# Side-chain swaps in a minibinder against a HicB family antitoxin

The target was a type II toxin-antitoxin system HicB family antitoxin from Psychrobacter.

Target sequence: MSNLYPAKFEECFTEVEHSIGPDYHISDGFVVTFRDVPEANTQGDTFIEAAEMAQDALQTAMEFYDEDNKPRPKPSAAIHGDVMIDINSEVQSD

Starting binder sequence: NEEEEEEEEEEVLLEITLEEAQAFYNFGLELLEKAKESGADKKLVNIASIMLQYAYNMMADSEPISRAQSIIIEAIRILEAQ

This is the structural model for those sequences.
């Protein structure tokens, strides 16, 4: 049984287009998407915030499947650049 | 007179920093496993794991090592606060 789901972290940039020349980018947070659990996609202003939100969203989605007696989505195989997020909520019911 | 064809070839510090970043990464993984074994806060363990994986991917993609190292160090701090 796998509790690891692949997530894609994409950095957001604030672009300042000044002229012909250089683009410079300022990091403006992260968006996190899950191929297997799209309802858990999230974002945050920092990497840590985005990771926290993603983990919470994923955990909430899994709890929702469990409460409805539905099987959790099957995690797909990671591709290069994915981050595997553990649900960490094998609920200790009882 | 000479024409200034300065060549900022490479920085030896980048090579050393990569080895140091990898050492920090490996240490972070060790702390992660110890935190799991000691029953640390599962959310914190999960966040630290995410941070370490992202930093690993940055190093594998030749991103700036200093950014990866910063993420690794913060993950270590989270794990050490246990």
């Amino acid at each position: 049984m796998s509790n690891l789901y692949p997530a894609k972290f994409e950095e957001c940039f604030t672009e300042v287009e000044h002229s012909i020349g250089p683009d410079y980018h300022i990091s403006d947070g992260f968006v996190v998407t899950f191929r297997d659990v799209p309802e858990a996609n999230t974002q945050g202003d920092t990497f840590i915030e985005a990771a926290e939100m993603a983990q919470d969203a994923l955990q909430t989605a899994m709890e929702f499947y469990d409460e409805d007696n539905k099987p959790r989505p099957k995690p797909s195989a990671a591709i290069h650049g994915d981050v595997m997020i553990d649900i960490n909520s094998e609920v200790q019911s009882d | 007179n000479e024409e200034e064809e300065e060549e900022e070839e490479e920085e030896v510090l980048l090579e050393i920093t990569l080895e140091e970043a990898q050492a920090f990464y490996n240490f972070g993984l060790e702390l992660l496993e110890k935190a799991k074994e000691s029953g640390a806060d599962k959310k914190l363990v999960n966040i630290a794991s995410i941070m370490l994986q992202y930093a690993y991917n940055m190093m594998a993609d030749s991103e700036p090592i200093s950014r990866a190292q910063s993420i690794i160090i913060e993950a270590i701090r989270i794990l050490e606060a246990q």

All structures and binding outcomes here were predicted from models of the complex, not measured.

Variant 1. The swaps N46→F/Y54→W, both in the binder's second helix, underperformed the starting design in silico. F46 kept the asparagine's contact with target Q55 and added target A51 and I85. Y54, however, had rested against target F9, F30, F47 and V83, and W54 reached only F30 and F47. Binder M51 also lost touch with target I48. The larger ring may have fitted this aromatic patch poorly, and the starting design remained the baseline.

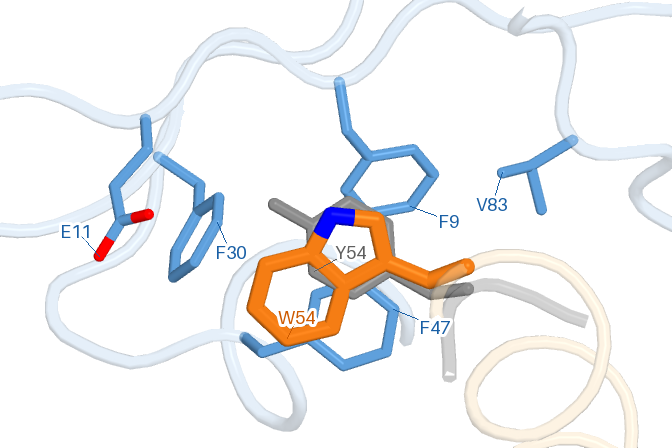
Y54→W beside target F9, F30, F47 and V83, with the old side chain gray, the new one orange and target residues blue. In every panel, a dashed line is a polar contact in that particular model; the text follows the consensus of the predictions, so the two can differ.

Variant 2. Q53→Y/N57→L brought a large predicted loss, and the binder could not be placed reliably. In the baseline, Q53 lay against target V83 and M84 and hydrogen-bonded to the M84 backbone, while N57 bonded to the backbone of target G81 and D82. Amide side chains suit exposed backbone because they can both donate and accept hydrogen bonds. Either replacement could have been responsible.

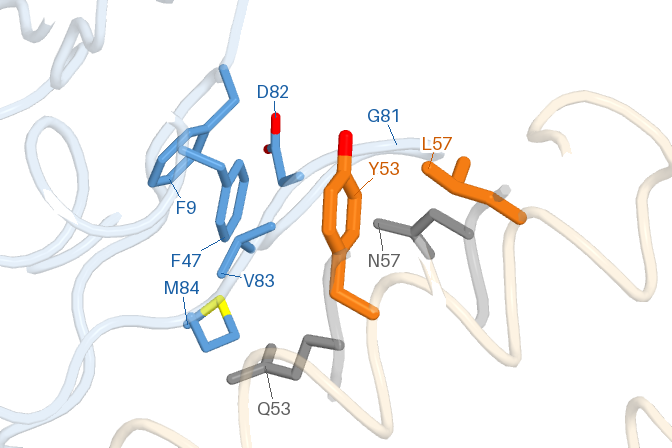
Q53→Y/N57→L laid onto the baseline's pose, near target G81, D82, V83 and M84.

Variant 3. K43→Y/N57→I ranked higher and became the baseline. Binder position 43 traded a salt bridge with target D56 for ring contacts with E52 and Q55 on the same target helix. I57 gave up the backbone hydrogen bonds but still leaned on target G81, and binder N46 gained a hydrogen bond to target Q55. The new contacts apparently outweighed the lost polar bonds, though neither swap could be credited alone.

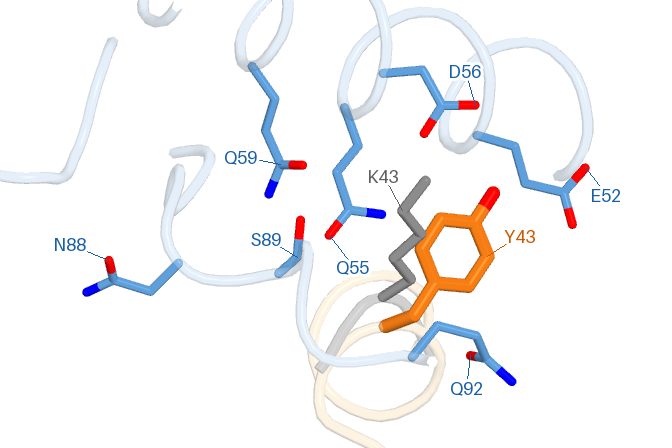
K43→Y near target E52, Q55 and D56.

Variant 4. Y43→F/Q53→L was predicted to be severely damaging, leaving no trustworthy model of the complex. The first swap removed only a hydroxyl from the ring beside target E52 and Q55. The second put a hydrocarbon where an amide had bonded to the target's M84 backbone. Since Y43→F was not tested alone, Q53 was only a suspect, but it had also been replaced in variant 2.

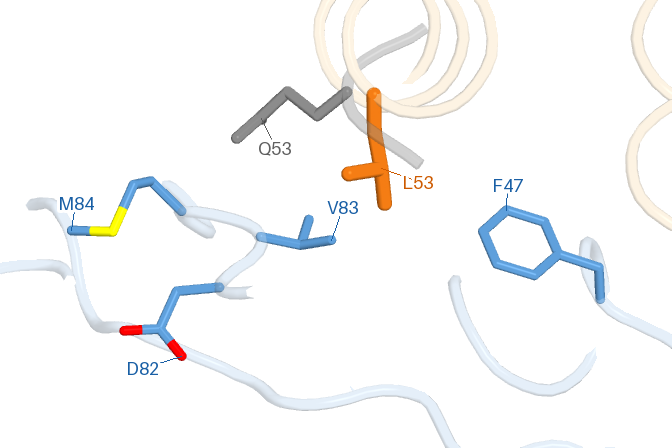
Q53→L laid onto the baseline's pose, beside target D82, V83 and M84.

Variant 5. With Y43→D/I47→T, the design underperformed in silico. Binder Y43 and I47 had together covered target A51, E52 and Q55, whereas their smaller replacements merely grazed that helix. Binder N46 lost a hydrogen bond to the backbone of target D86, although I57 gained contact with target D82. Thinner coverage probably mattered, as may the placing of a negative charge near the target's acidic E52 and D56.

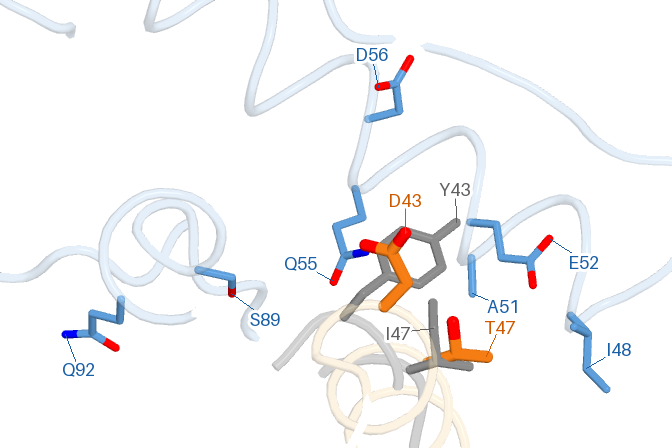
Y43→D/I47→T facing target I48, A51, E52, Q55 and D56.

Variant 6. Q53→M/D61→E ranked far lower, and its binding mode was left uncertain. Methionine resembles glutamine in length but cannot reproduce its hydrogen bond to the target's M84 backbone. Glutamate kept the charge of binder D61, which had bonded to target H80, while lengthening its reach. The loss of the amide seemed the likelier cause, being the more drastic chemical change.

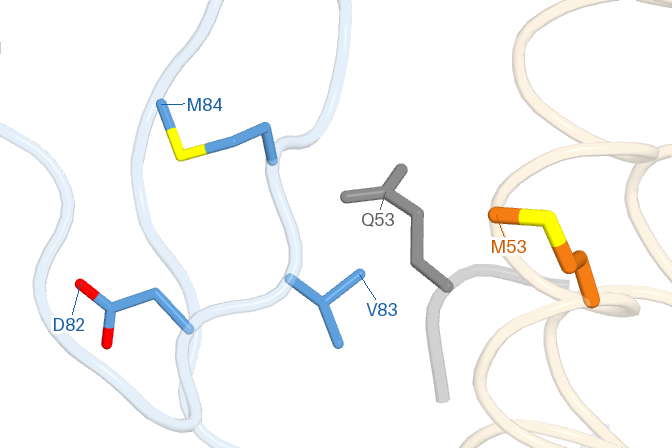
Q53→M laid onto the baseline's pose, beside target D82, V83 and M84.

Variant 7. I50→M/S70→P gave a predicted gain, and both swaps were carried forward. Binder I50 had sat in a hydrophobic site formed by target F9, F47, A51, V83 and I85. M50 let go of F9, kept the rest and reached target Q55, suggesting that a flexible, unbranched chain suited the site. Position 70, in the binder's third helix, made no lasting target contact as serine or proline, so any contribution from it was presumably indirect.

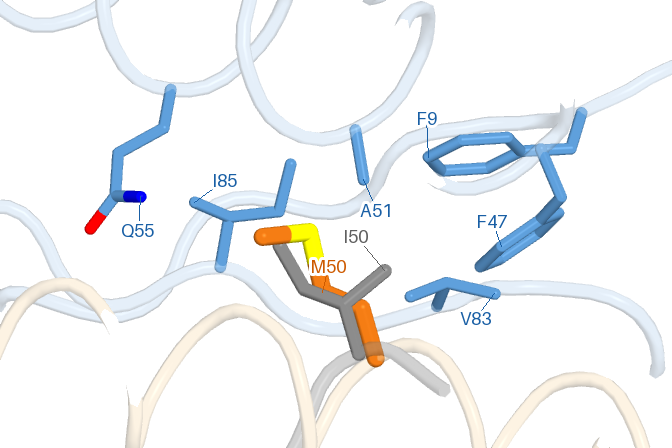
I50→M among target F9, F47, A51, Q55, V83 and I85.

Variant 8. Q53→L/Y54→F underperformed by a wide margin in silico, with no dependable placement of the binder. Phenylalanine retained the kind of ring that had met target F9, F30 and F47, whereas leucine again could not bond to the target's M84 backbone. The result fitted a need for Q53 and said little about the hydroxyl of Y54.

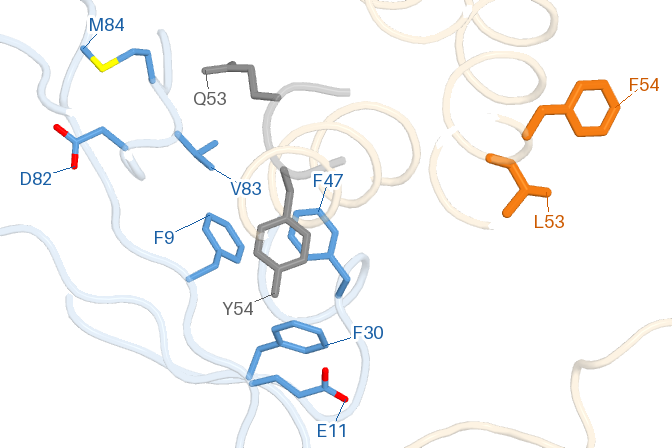
Q53→L/Y54→F laid onto the baseline's pose, near target F9, F30, F47, V83 and M84.

Variant 9. Y43→K/A60→E was predicted to be tolerated, ranking about level with the baseline, which was retained. The tyrosine's contacts with target E52 and Q55 vanished, the lysine found no stable partner, and binder I47 lost target A51. Farther along the binder's helix, E60 hydrogen-bonded to target H80, which alanine had only brushed. A gain at one end may have offset a loss at the other, or both swaps may have mattered little.

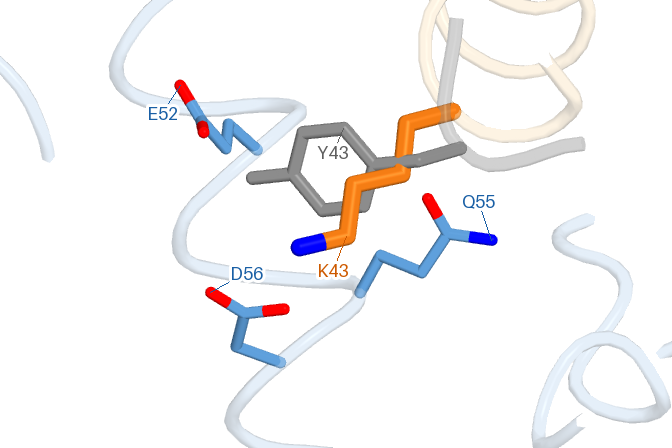
Y43→K near target E52, Q55 and D56.

Variant 10. Y43→K/M50→I, which restored two starting residues, produced a large predicted loss. K43 recovered its salt bridge to target D56 in place of the ring contacts, and I50 regained target F9 at the expense of Q55. Binder K42 also lost contact with target S89. Because K43 had been tolerated alongside E60, the comparison pointed toward methionine at 50, although the missing E60 could also have counted.

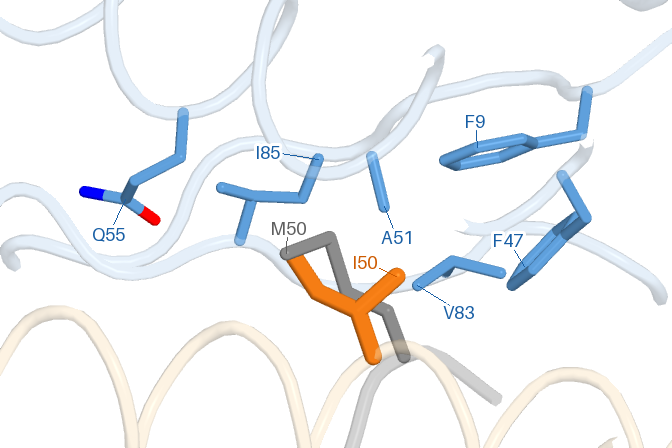
M50→I among target F9, F47, A51, Q55, V83 and I85.

Variant 11. Y43→R/M50→I ranked lower than the baseline. Arginine formed a salt bridge with target D56, and I50 again touched target F9 instead of Q55. The decline was milder than in variant 10, which differed only at 43, so arginine appeared preferable to lysine in this setting, for reasons the contacts did not reveal. Neither salt bridge made up for giving up both Y43 and M50.

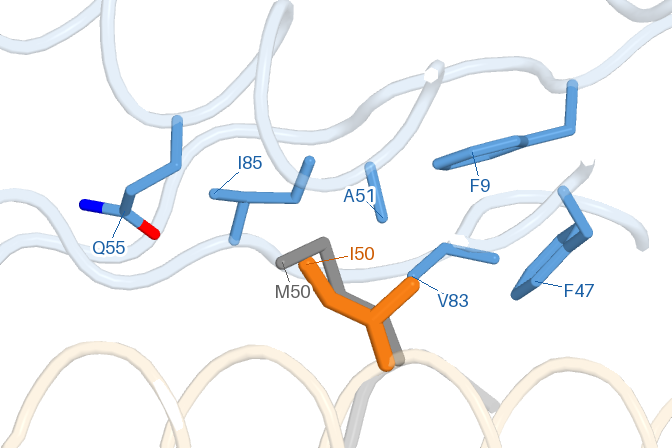
M50→I with target F9, F47, A51, Q55, V83 and I85 around it.

Variant 12. The pair Y54→N/D61→H was predicted to be very harmful, and no convincing arrangement of the complex emerged. A short polar side chain replaced the ring that had nestled against target F9, F30 and F47, and the carboxylate bonded to target H80 was removed. Leaving the aromatic patch uncovered was a plausible cause, though the effect of H61 could not be separated from it.

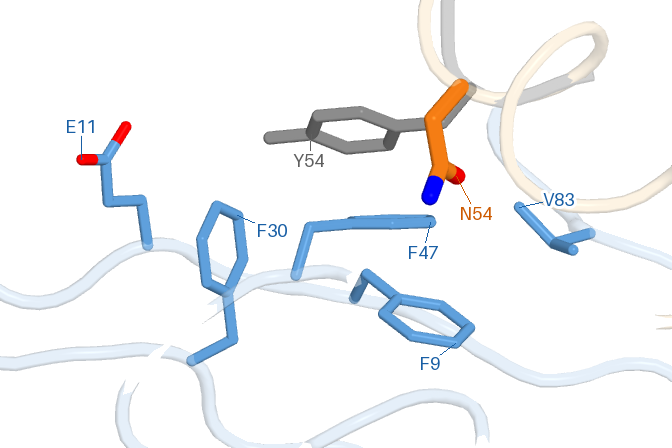
Y54→N laid onto the baseline's pose, near target F9, F30, F47 and V83.

Variant 13. For Y54→S/A60→T the predicted loss was large, and the binder's position could not be established. Serine kept a hydroxyl but offered almost no surface to the target's phenylalanines. Binder A60 had been only marginally in contact with target H80, and glutamate had been tolerated there in variant 9. The missing ring was therefore the more likely explanation.

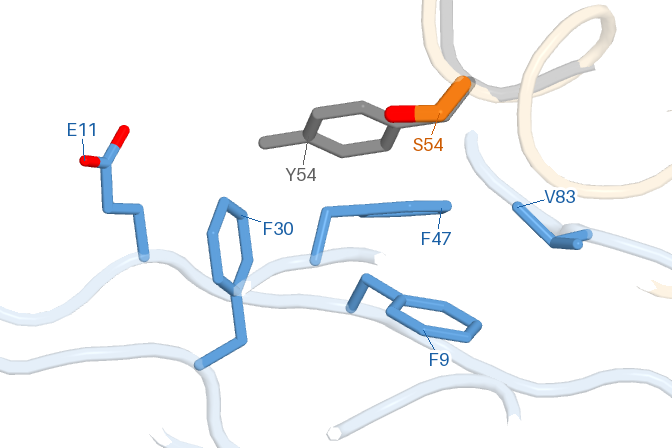
Y54→S laid onto the baseline's pose, near target F9, F30, F47 and V83.

Variant 14. Q53→L/A60→H ranked far below the baseline and yielded no credible bound model. Histidine added bulk at the edge of the interface, near target H80, and leucine removed the amide that bonded to the target's M84 backbone. Q53→L had now given the same result with three different partners, which strengthened the inference that a nonpolar side chain could not stand in for glutamine.

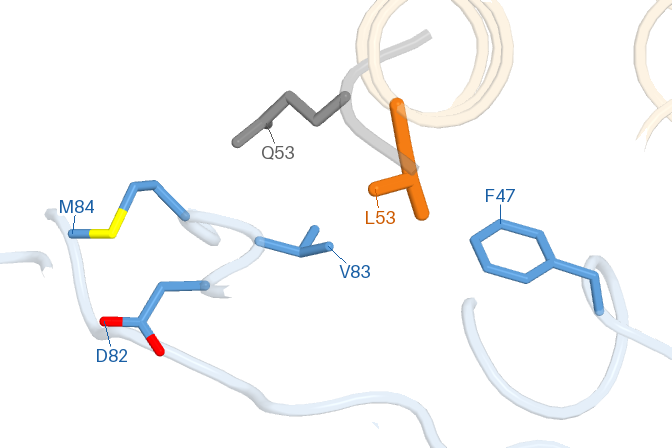
Q53→L laid onto the baseline's pose, near target F47, D82, V83 and M84.

Variant 15. Y43→F/I57→L, two conservative swaps, underperformed in silico. F43 still lay against target E52 and Q55, and L57 still met target G81, so the contacts did not explain the decline. The tyrosine's hydroxyl or the isoleucine's branching may have mattered. Unlike variant 4, this complex remained well defined with F43, further implicating Q53→L in that earlier result.

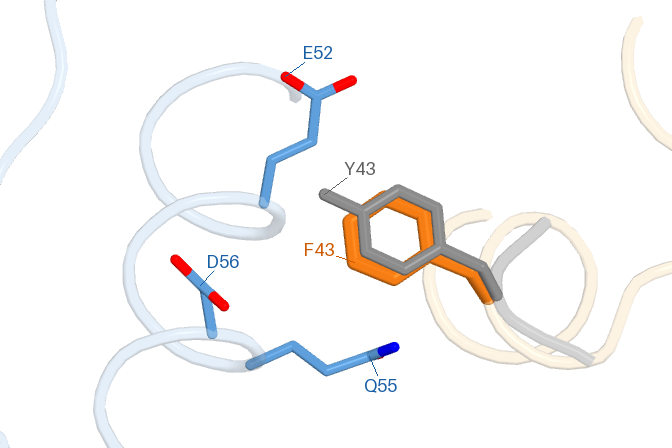
Y43→F beside target E52, Q55 and D56.

Variant 16. M51→A/E74→A outperformed the baseline in silico and replaced it. In the binder's second helix, alanine at 51 kept the methionine's contact with target F47 but released target I48. In the third helix, A74 settled against that I48, which the glutamate had scarcely reached. Binder I71 and I78 newly engaged target F47 and I48, respectively, and binder I47 gained target Q55. Removing bulk and a charge seemed to let the third helix close onto this hydrophobic surface, though the share of each swap was unknown.

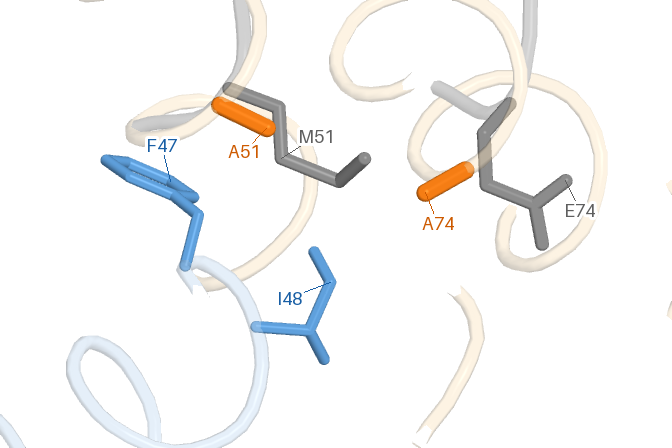
M51→A/E74→A beside target F47 and I48.

Variant 17. M50→Q/R67→E was predicted to be highly damaging, and the modelled binder found no reliable seat. Glutamine put a polar amide where methionine had met the greasy side chains of target F47, V83 and I85. In the binder's third helix, glutamate reversed the charge of R67, which had formed a salt bridge with target E11. Either an unpartnered amide or charge repulsion could have accounted for the result.

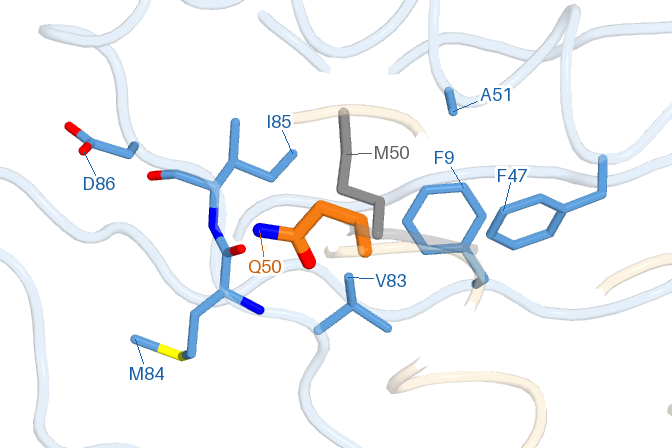
M50→Q laid onto the baseline's pose, near target F9, F47, A51, V83 and I85.

Variant 18. A predicted loss followed K42→G/I57→L. Binder K42 had made only glancing contact with target S89 and E90, and glycine made none that persisted. L57 touched target G81 just as I57 had, leaving little in the contacts to explain the result. Glycine may have loosened the binder's helix, but L57 was also shared with variant 15, hinting that isoleucine fitted better.

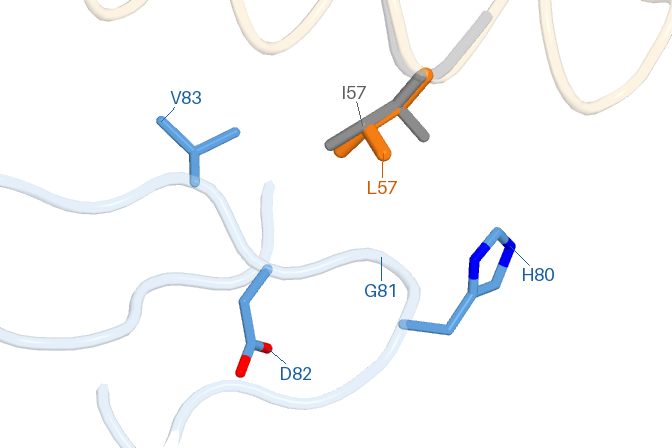
I57→L near target H80, G81, D82 and V83.

Variant 19. Y43→A/Q53→M ranked far lower, without a dependable model of binding. In this baseline, binder Y43 spread across target E52, Q55 and D56, hydrogen-bonding to D56 and, through its own backbone, to Q55. Alanine removed the ring and its hydroxyl, while methionine removed the amide directed at the target's M84 backbone. The outcome matched that of every other variant lacking Q53, so the cost of A43 could not be judged.

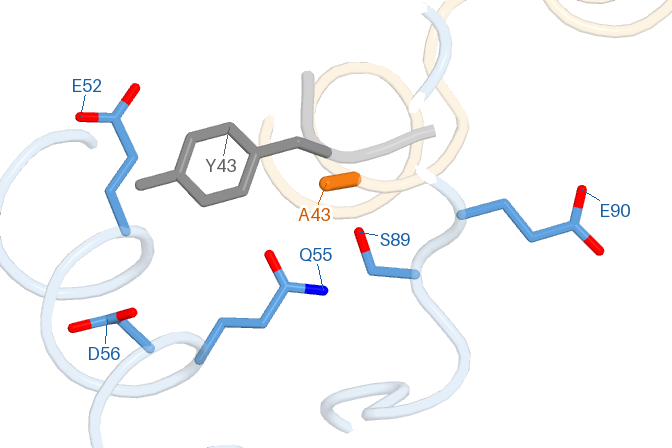
Y43→A near target E52, Q55 and D56.

The best design overall was variant 16, carrying K43→Y/I50→M/M51→A/N57→I/S70→P/E74→A. It far outperformed the starting design in silico, and its interface was predicted with confidence.

Final binder sequence: NEEEEEEEEEEVLLEITLEEAQAFYNFGLELLEKAKESGADKYLVNIASMALQYAYIMMADSEPISRAQPIIIAAIRILEAQ

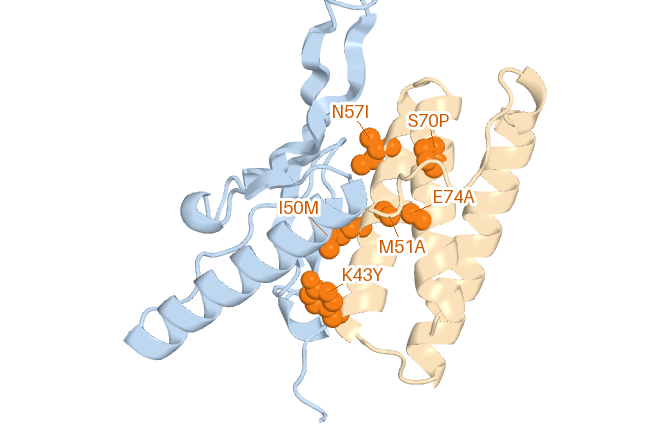
The whole final complex, with the target pale blue, the binder pale orange and the side chains that differ from the start as orange spheres.

The predictions favored a binder whose second helix covered the target's hydrophobic patch and tied into the neighboring strand. The most consistent signal was for binder Q53, hydrogen-bonded to the target's M84 backbone: every variant with leucine, methionine or tyrosine there suffered a large predicted loss. Position 54 favored tyrosine against target F9, F30, F47 and V83, with small polar residues and tryptophan best avoided. Position 50 favored a flexible hydrophobic chain, methionine over isoleucine or glutamine, against target F47, A51, V83 and I85.

Around this core, the models favored binder Y43 and I47 along the target helix bearing E52 and Q55, and isoleucine over leucine at 57, beside target G81. Lysine at 43 was tolerated in the company of E60, but variants with aspartate at 43 or glycine at 42 ranked lower. Alanines at binder positions 51 and 74 were favored together, apparently making room for binder I71 and I78 to meet target F47 and I48. The best design also kept polar links from binder N46 to target Q55 and D86, from binder D61 to target H80, and from binder R67 to target E11. Since every swap came with a partner, these preferences remained inferences, firmest where different pairings gave the same predicted result.